# Reading an antibody interface with an ASCH domain

The surface covered by this antibody Fv joined strands and loops to short helical stretches, with charged side chains scattered among nonpolar patches. It belonged to an ASCH domain-containing protein from the Patescibacteria group.

Target sequence: MTKTHTVSIREVDRKFFKAIKDGTKITETRAATEKYRAIKEGDILDFVCGKDHVQKKVVGVKLFRTVEEMAGELGIKQIMPFVNSLEEMKQIYYSFPNYKEKIEEFGLVVFELE

Starting antibody: VH: EVKLEESGGGLVQPGGSMKLSCAASGFDSDIRDSDWVRQSPEKGLEWVAEIEDEDDDYAIHYAESVKGRFTVSRDDSKSSVYLQMNSLRAEDTGIYYCSGDSYTYWGQGTLVTVSA VL: QVVLTQSPGIMSASPGEKVTITCSASSSIYNIYWFQQKPGTSPKLWIYSVSNLASGVPARFRGSGSGTSYSLTISRMEAEDAATYYCQQTMSSPKTFGGGTKLEIK

The predicted pose of the binder on its target:
Amino acid sequence: MTKTHTVSIREVDRKFFKAIKDGTKITETRAATEKYRAIKEGDILDFVCGKDHVQKKVVGVKLFRTVEEMAGELGIKQIMPFVNSLEEMKQIYYSFPNYKEKIEEFGLVVFELE
Amino acid sequence: EVKLEESGGGLVQPGGSMKLSCAASGFDSDIRDSDWVRQSPEKGLEWVAEIEDEDDDYAIHYAESVKGRFTVSRDDSKSSVYLQMNSLRAEDTGIYYCSGDSYTYWGQGTLVTVSA
Amino acid sequence: QVVLTQSPGIMSASPGEKVTITCSASSSIYNIYWFQQKPGTSPKLWIYSVSNLASGVPARFRGSGSGTSYSLTISRMEAEDAATYYCQQTMSSPKTFGGGTKLEIK
Repeated sequence: MTKTHTVSIREVDRKFFKAIKDGTKITETRAATEKYRAIKEGDILDFVCGKDHVQKKVVGVKLFRTVEEMAGELGIKQIMPFVNSLEEMKQIYYSFPNYKEKIEEFGLVVFELE
Repeated sequence: EVKLEESGGGLVQPGGSMKLSCAASGFDSDIRDSDWVRQSPEKGLEWVAEIEDEDDDYAIHYAESVKGRFTVSRDDSKSSVYLQMNSLRAEDTGIYYCSGDSYTYWGQGTLVTVSA
Repeated sequence: QVVLTQSPGIMSASPGEKVTITCSASSSIYNIYWFQQKPGTSPKLWIYSVSNLASGVPARFRGSGSGTSYSLTISRMEAEDAATYYCQQTMSSPKTFGGGTKLEIK
């Protein structure tokens, strides 16, 4: 049975939500906590920003230990279309509460989206 | 636009208890993650507690100065977050703000005065 | 815990002057938020993730920094910029604020 998972996007990140919706952002990255490790190929991600929703099917799942490893493998623009450097990418990820610690403990998971 | 409103503040004696509420209203009433922040002339802005949203399994964290005395909770059906404050001390005096969605939204604050 | 030290505590600037407010961390961090607060009002998110302006913040504001050293800069001071500015780190618990910088107009 296909599962649907809610994935919240902060209002300040609405440009990334719009990029997911229009198909220009084809991946989503989260710290690989228990919730996100449970998401499998074939599942649906329901992205929520404010009252707005967009659903995308997961067509691939990749795990990385660090932001550096992920950025080196996938490229910064594939992960964050509006970001130009690894330092800027780290600053965005670590702006989420406790995300440096979460990434250090759990690593990162990347969902490739239909 | 989202509006946050704190309530429940007032005067309380040391050792007393008080419960603060933070209610979201407006076009988008989902608070998401929420933080309690207090402000006093002596300490400036001080983070008190957080409760994350469903996306992060409602994880809860407290400042060391309030751990064991304060409890944060949420009721998404009412678009509300609460701060139960027990064993209050004079140093807890201040204006208490709630904020949501990674500090995007802030309430106007509610004054808590702990005085004998 | 990470201690944030803001400098200066108070400063004045004339209209058109460049203003720089600093925030130093006791250990290396990756993120700084900045908040603006005027008397009698709640704090407002002003800059997030070190360098990104919050909605409605004038382009004359800039955030920068890395490691233990961060700054908020106003390229040309305006009277409306008079306020207290706070930095905050949210990388790890407990989240901590700087002591604030009160910016006054001359």

All structures and binding outcomes here were computational estimates, and none was measured. Antibody residues are marked heavy or light and numbered sequentially along each chain. Each candidate was compared with the parent sequence, the best design up to that point.

## Heavy D101->E

Heavy D101->E was predicted to destabilize the complex greatly and was dropped. In CDR-H3, the aspartate had rested against target R10 and hydrogen-bonded to the backbone of target E11. Glutamate kept the charge but added a methylene, perhaps overshooting that backbone. The candidate could not be placed reliably on the target, so this explanation remained tentative.

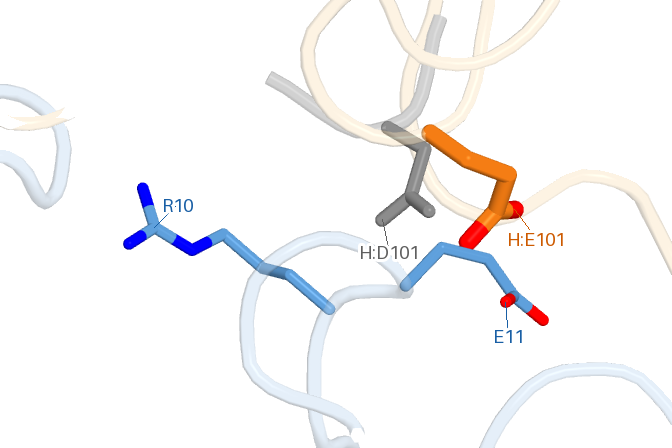
Heavy D101->E beside target R10 and E11, with the old side chain gray, the new one orange and target residues blue. Only one of the repeated predictions is pictured each time, with dashes for its possible hydrogen bonds; a bond that most other predictions lack is treated as absent in the text.

## Heavy D55->N and light Y33->T

Together, heavy D55->N and light Y33->T were expected to enhance affinity greatly, and both entered the parent sequence. The CDR-H2 aspartate had formed salt bridges with target R30 and K35. Neutral asparagine gave these up, kept hydrogen bonds to target Y36 and the S8 backbone, and packed against S8.

In CDR-L1, tyrosine had bonded to target R10 and the S95 backbone, whereas threonine made no lasting contact. Elsewhere, heavy F27 reached target K51, and heavy E54 reached target T6 and K35. The interface may have settled differently, but neither change could be credited alone.

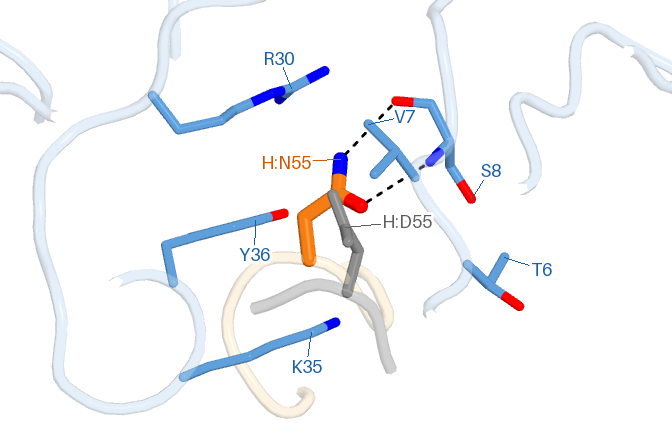
Heavy D55->N among target S8, R30, K35 and Y36.

## Heavy E54->L

Heavy E54->L was predicted to strengthen binding and was carried forward. Both CDR-H2 residues lay against target T6 and used their backbone to hydrogen-bond with target K35. Leucine plausibly suited the threonine methyl group better and avoided the cost of partly burying a charge. Light N31 also gained a bond to the target Q91 backbone, while contacts with target G50, K51 and I92 were lost.

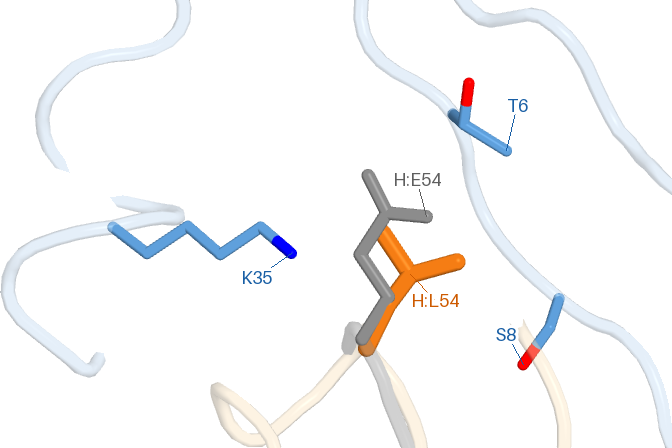
Heavy E54->L near target T6, S8 and K35.

## Heavy G26->R and heavy Y105->W

Combining heavy G26->R with heavy Y105->W was expected to reduce affinity, so neither was kept. The CDR-H1 glycine had only grazed target K51, and the CDR-H3 tyrosine target E11. Neither larger replacement held a contact. Such small losses did not clearly explain the result.

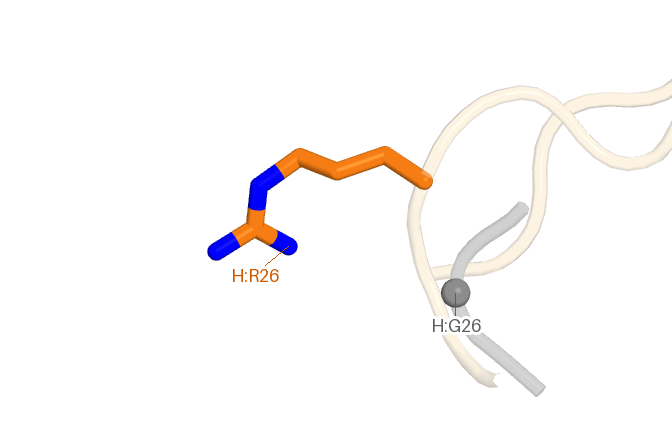
Heavy G26->R, with the old binder overlaid on the new pose and no target residue near enough to draw.

## Heavy G26->Q and light Y30->T

Heavy G26->Q with light Y30->T left predicted binding essentially unchanged, and the parent sequence stood. Glutamine, like glycine, merely brushed target K51. In CDR-L1, threonine retained the tyrosine's contact with target Y94 but no longer reached target K90. Heavy D101 and heavy S102 also stopped packing against target R10. The aromatic ring seemed dispensable in this pairing.

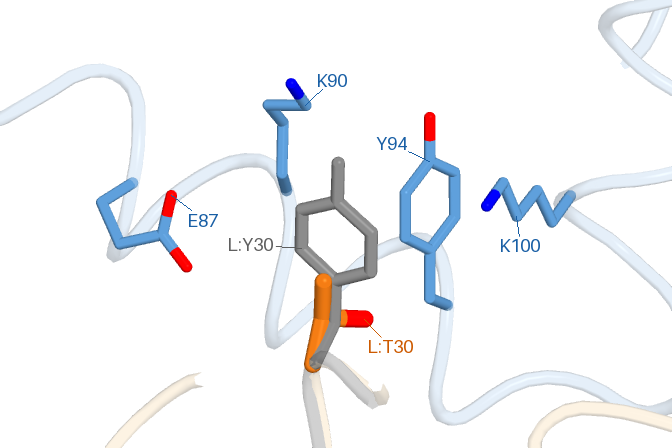
Light Y30->T with target E87, K90, Y94 and K100.

## Heavy R32->Y and heavy N55->S

The candidate carrying heavy R32->Y and heavy N55->S was predicted to diminish binding and was set aside. The CDR-H1 arginine had bonded to the target G50 backbone; tyrosine bonded to the backbones of target I9, V48 and G50 and leaned on S8. Serine, like asparagine, hydrogen-bonded to target S8 and Y36, but its own backbone no longer bonded to Y36. Light N31 lost its bond to target Q91. These mixed effects singled out no cause.

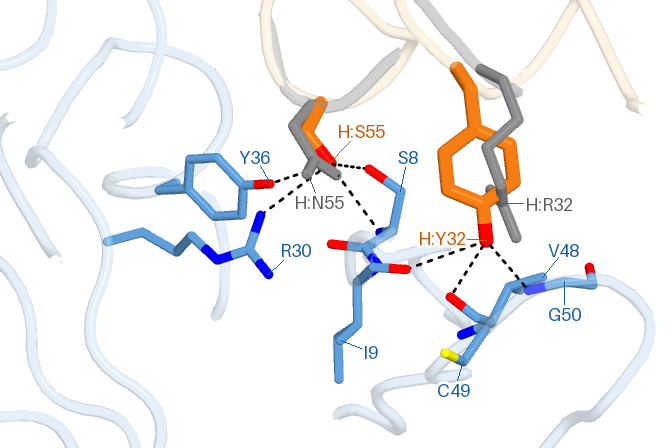
Heavy R32->Y and heavy N55->S around target S8, I9, Y36, V48 and G50.

## Light K95->F

Light K95->F was predicted to weaken binding sharply and was discarded. The CDR-L3 lysine had no persistent target partner, while phenylalanine packed against target P97. Other contacts appeared, and light N31 traded a bond to the target Q91 backbone for one to that of S95. The contacts did not account for so large a penalty, although a bulky ring might have disturbed neighbouring antibody loops.

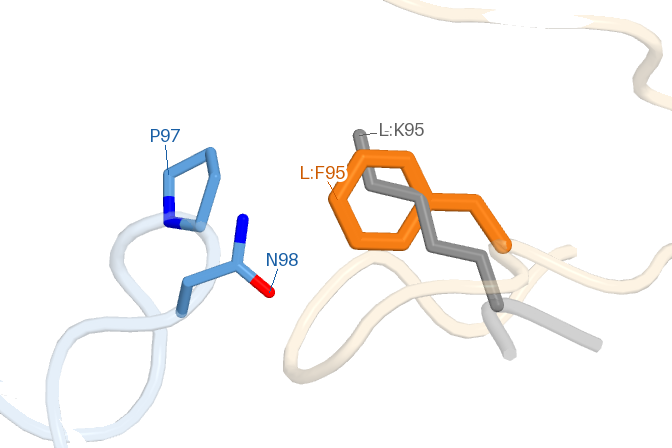
Light K95->F next to target P97 and N98.

## Heavy S102->T and heavy T104->L

Two CDR-H3 changes, heavy S102->T and heavy T104->L, were predicted to stabilize the complex and joined the parent sequence. Heavy T102 kept serine's contact with target R10 and added target P97. Heavy L104 kept the contact with target E11 and extended to V12. Extra aliphatic carbon probably suited the nonpolar proline and valine, though the two contributions were not separated. Heavy D28 also engaged target G50, and a close approach of like charges between heavy D101 and target E11 disappeared.

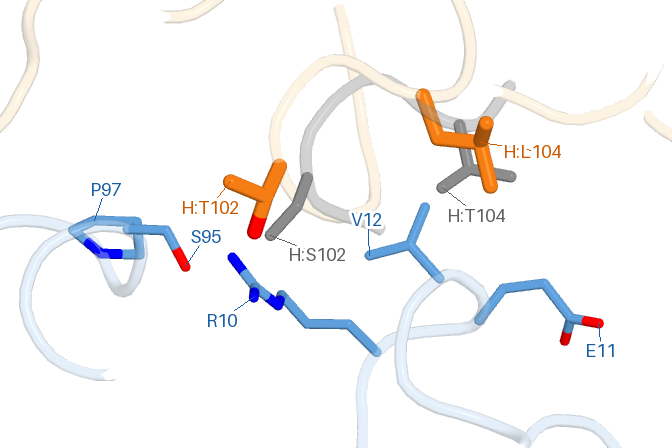
Heavy S102->T and heavy T104->L with target R10, E11, V12 and P97.

## Heavy R32->Y and light N31->R

Pairing heavy R32->Y with light N31->R was expected to reduce affinity substantially, and both were left behind. Tyrosine again bonded to the backbones of target I9, V48 and G50, replacing arginine's bond to target S8 and packing against R10. Heavy D28 lost its hold on target G50.

Light N31 had rested on target Y94 and S95. Arginine bonded to their backbones but brought a positive charge close to target R10. Repulsion was a plausible cost, though the tyrosine may have contributed too.

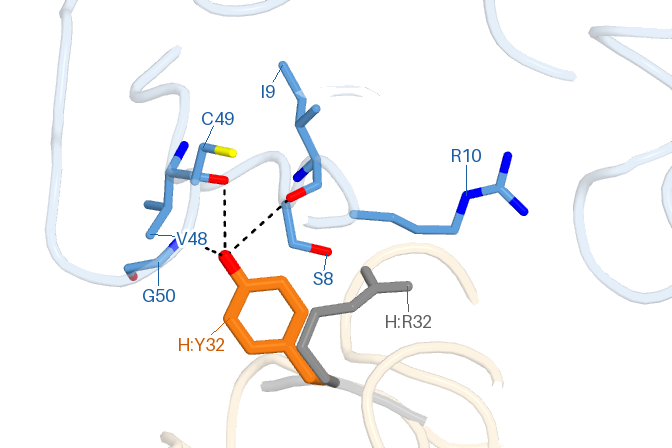
Heavy R32->Y near target S8, I9, R10, V48 and G50.

## Light M91->L

Light M91->L made little difference to expected affinity, so methionine stayed. Both side chains lay against target Y94 and K100, suggesting that either nonpolar shape could fill this CDR-L3 position.

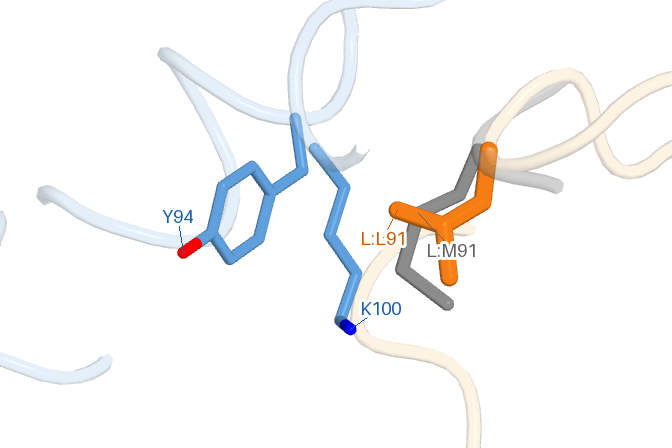
Light M91->L beside target Y94 and K100.

## Heavy D101->N and light S92->D

Heavy D101->N plus light S92->D was predicted to destabilize the complex severely and was not retained. Asparagine lost the aspartate's hydrogen bond to the target E11 backbone. In CDR-L3, serine had skimmed target E101, whereas aspartate formed a salt bridge with target K100. Heavy I31 and heavy D28 also lost contacts. Alongside the earlier glutamate result, this suggested that heavy D101 supplied both a suitable length and charge, although the light change could have shared the blame.

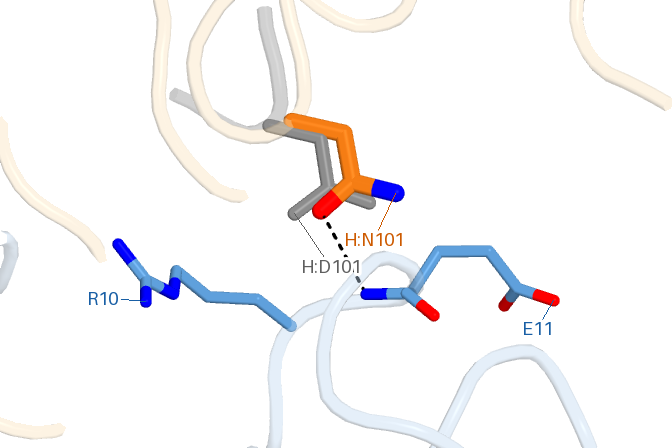
Heavy D101->N with target R10 and E11.

## Light S93->T

Predicted binding held about steady with light S93->T, which was not adopted. The CDR-L3 serine had scarcely reached target E101. Threonine bonded to it through the backbone and also hydrogen-bonded to target N98. Interface hydrogen bonds replace bonds to water, which may explain the lack of a net gain.

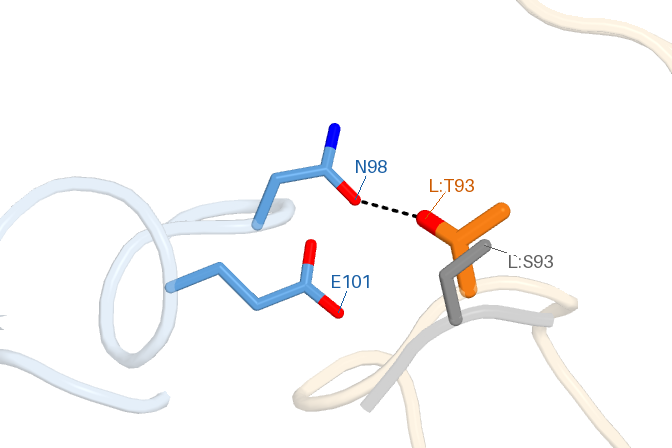
Light S93->T near target N98 and E101.

## Heavy L54->M and light Y48->F

Heavy L54->M and light Y48->F were together predicted to weaken binding, leaving the parent sequence in place. Methionine preserved leucine's contacts with target T6 and K35 and added S8. In the light framework, phenylalanine still touched target V12 but lacked the hydroxyl that had bonded to its backbone. Heavy D28 also lost target G50. Either loss might have mattered.

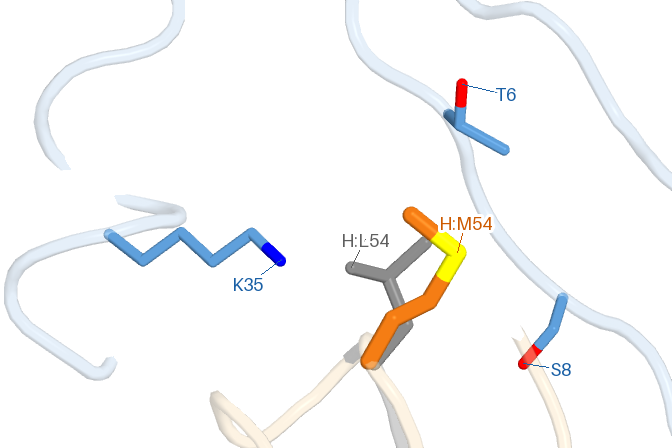
Heavy L54->M alongside target T6, S8 and K35.

## Heavy D28->A

On its own, heavy D28->A was predicted to diminish binding, and aspartate was retained. This CDR-H1 residue had packed against target G50 and hydrogen-bonded to its backbone; alanine hardly reached it. The missing polar group probably mattered, perhaps also by positioning nearby loops, since heavy I31 lost target V48 and heavy D57 lost its salt bridge to target K35.

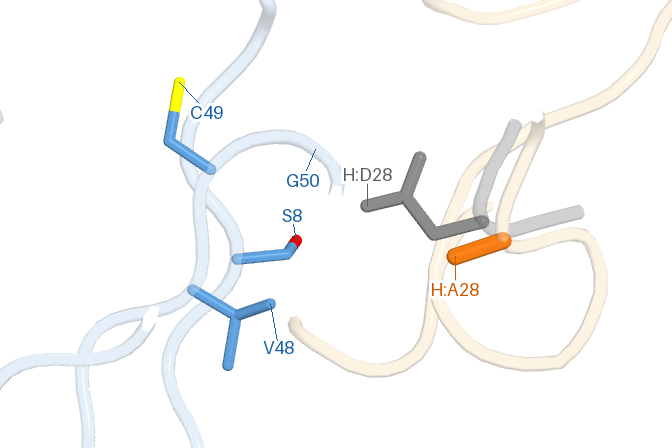
Heavy D28->A with target S8, V48, C49 and G50.

## Light T90->I

Light T90->I was predicted to boost binding and was kept. The CDR-L3 threonine had made only glancing contact with target S95, P97 and N98. Isoleucine packed against P97 and formed a backbone-to-backbone hydrogen bond with N98. Its larger, nonpolar branch plausibly fitted the proline ring better. Farther away, heavy D53 and heavy N55 gained bonds to target S8, while heavy R32 switched from S8 to the target I9 backbone.

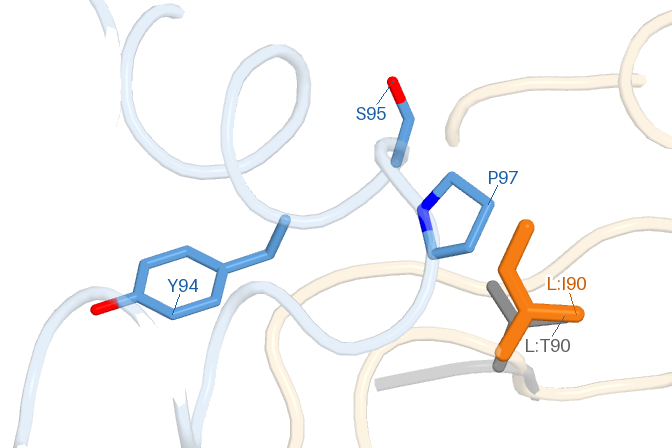
Light T90->I beside target Y94, S95 and P97.

## The resulting antibody

The best design overall carried heavy E54->L, D55->N, S102->T and T104->L, with light Y33->T and T90->I. Together these changes were expected to enhance affinity greatly over the start, and the interface was modelled with confidence.

Final antibody: VH: EVKLEESGGGLVQPGGSMKLSCAASGFDSDIRDSDWVRQSPEKGLEWVAEIEDLNDDYAIHYAESVKGRFTVSRDDSKSSVYLQMNSLRAEDTGIYYCSGDTYLYWGQGTLVTVSA VL: QVVLTQSPGIMSASPGEKVTITCSASSSIYNITWFQQKPGTSPKLWIYSVSNLASGVPARFRGSGSGTSYSLTISRMEAEDAATYYCQQIMSSPKTFGGGTKLEIK

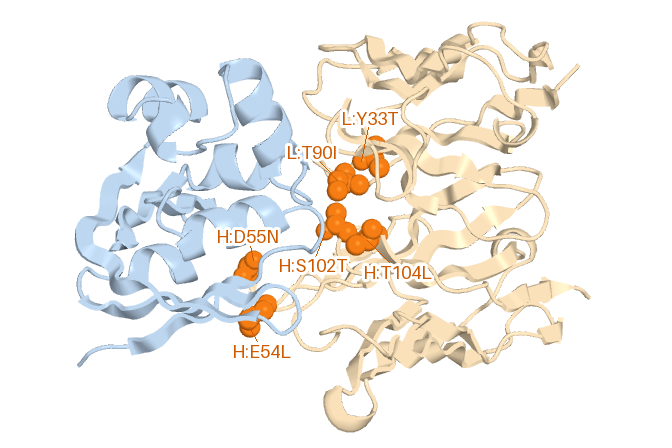
The whole final complex, with the target pale blue, the binder pale orange and side chains differing from the start as orange spheres.

## What this target wants from a binder

The predictions favored short acidic side chains that bonded to target backbone: heavy D101 at target E11 and heavy D28 at target G50. They also favored aliphatic packing, with heavy L54 on target T6 and light I90 on target P97. Heavy T102 and L104, reaching target P97 and V12, were favored as a pair, as were neutral heavy N55, at target S8 and Y36, and small light T33. Methionine or leucine served at light position 91. Acidic heavy E52, D56 and D57 paired with target K102 or K35 but were never varied.

The predictions argued against lengthening heavy D101, trimming heavy D28 or placing phenylalanine at light position 95. From paired changes, they less firmly disfavored tyrosine at heavy position 32, positive charge near target R10, neutralizing heavy D101 and removing the light Y48 hydroxyl. Added contacts alone were an unreliable guide to predicted affinity.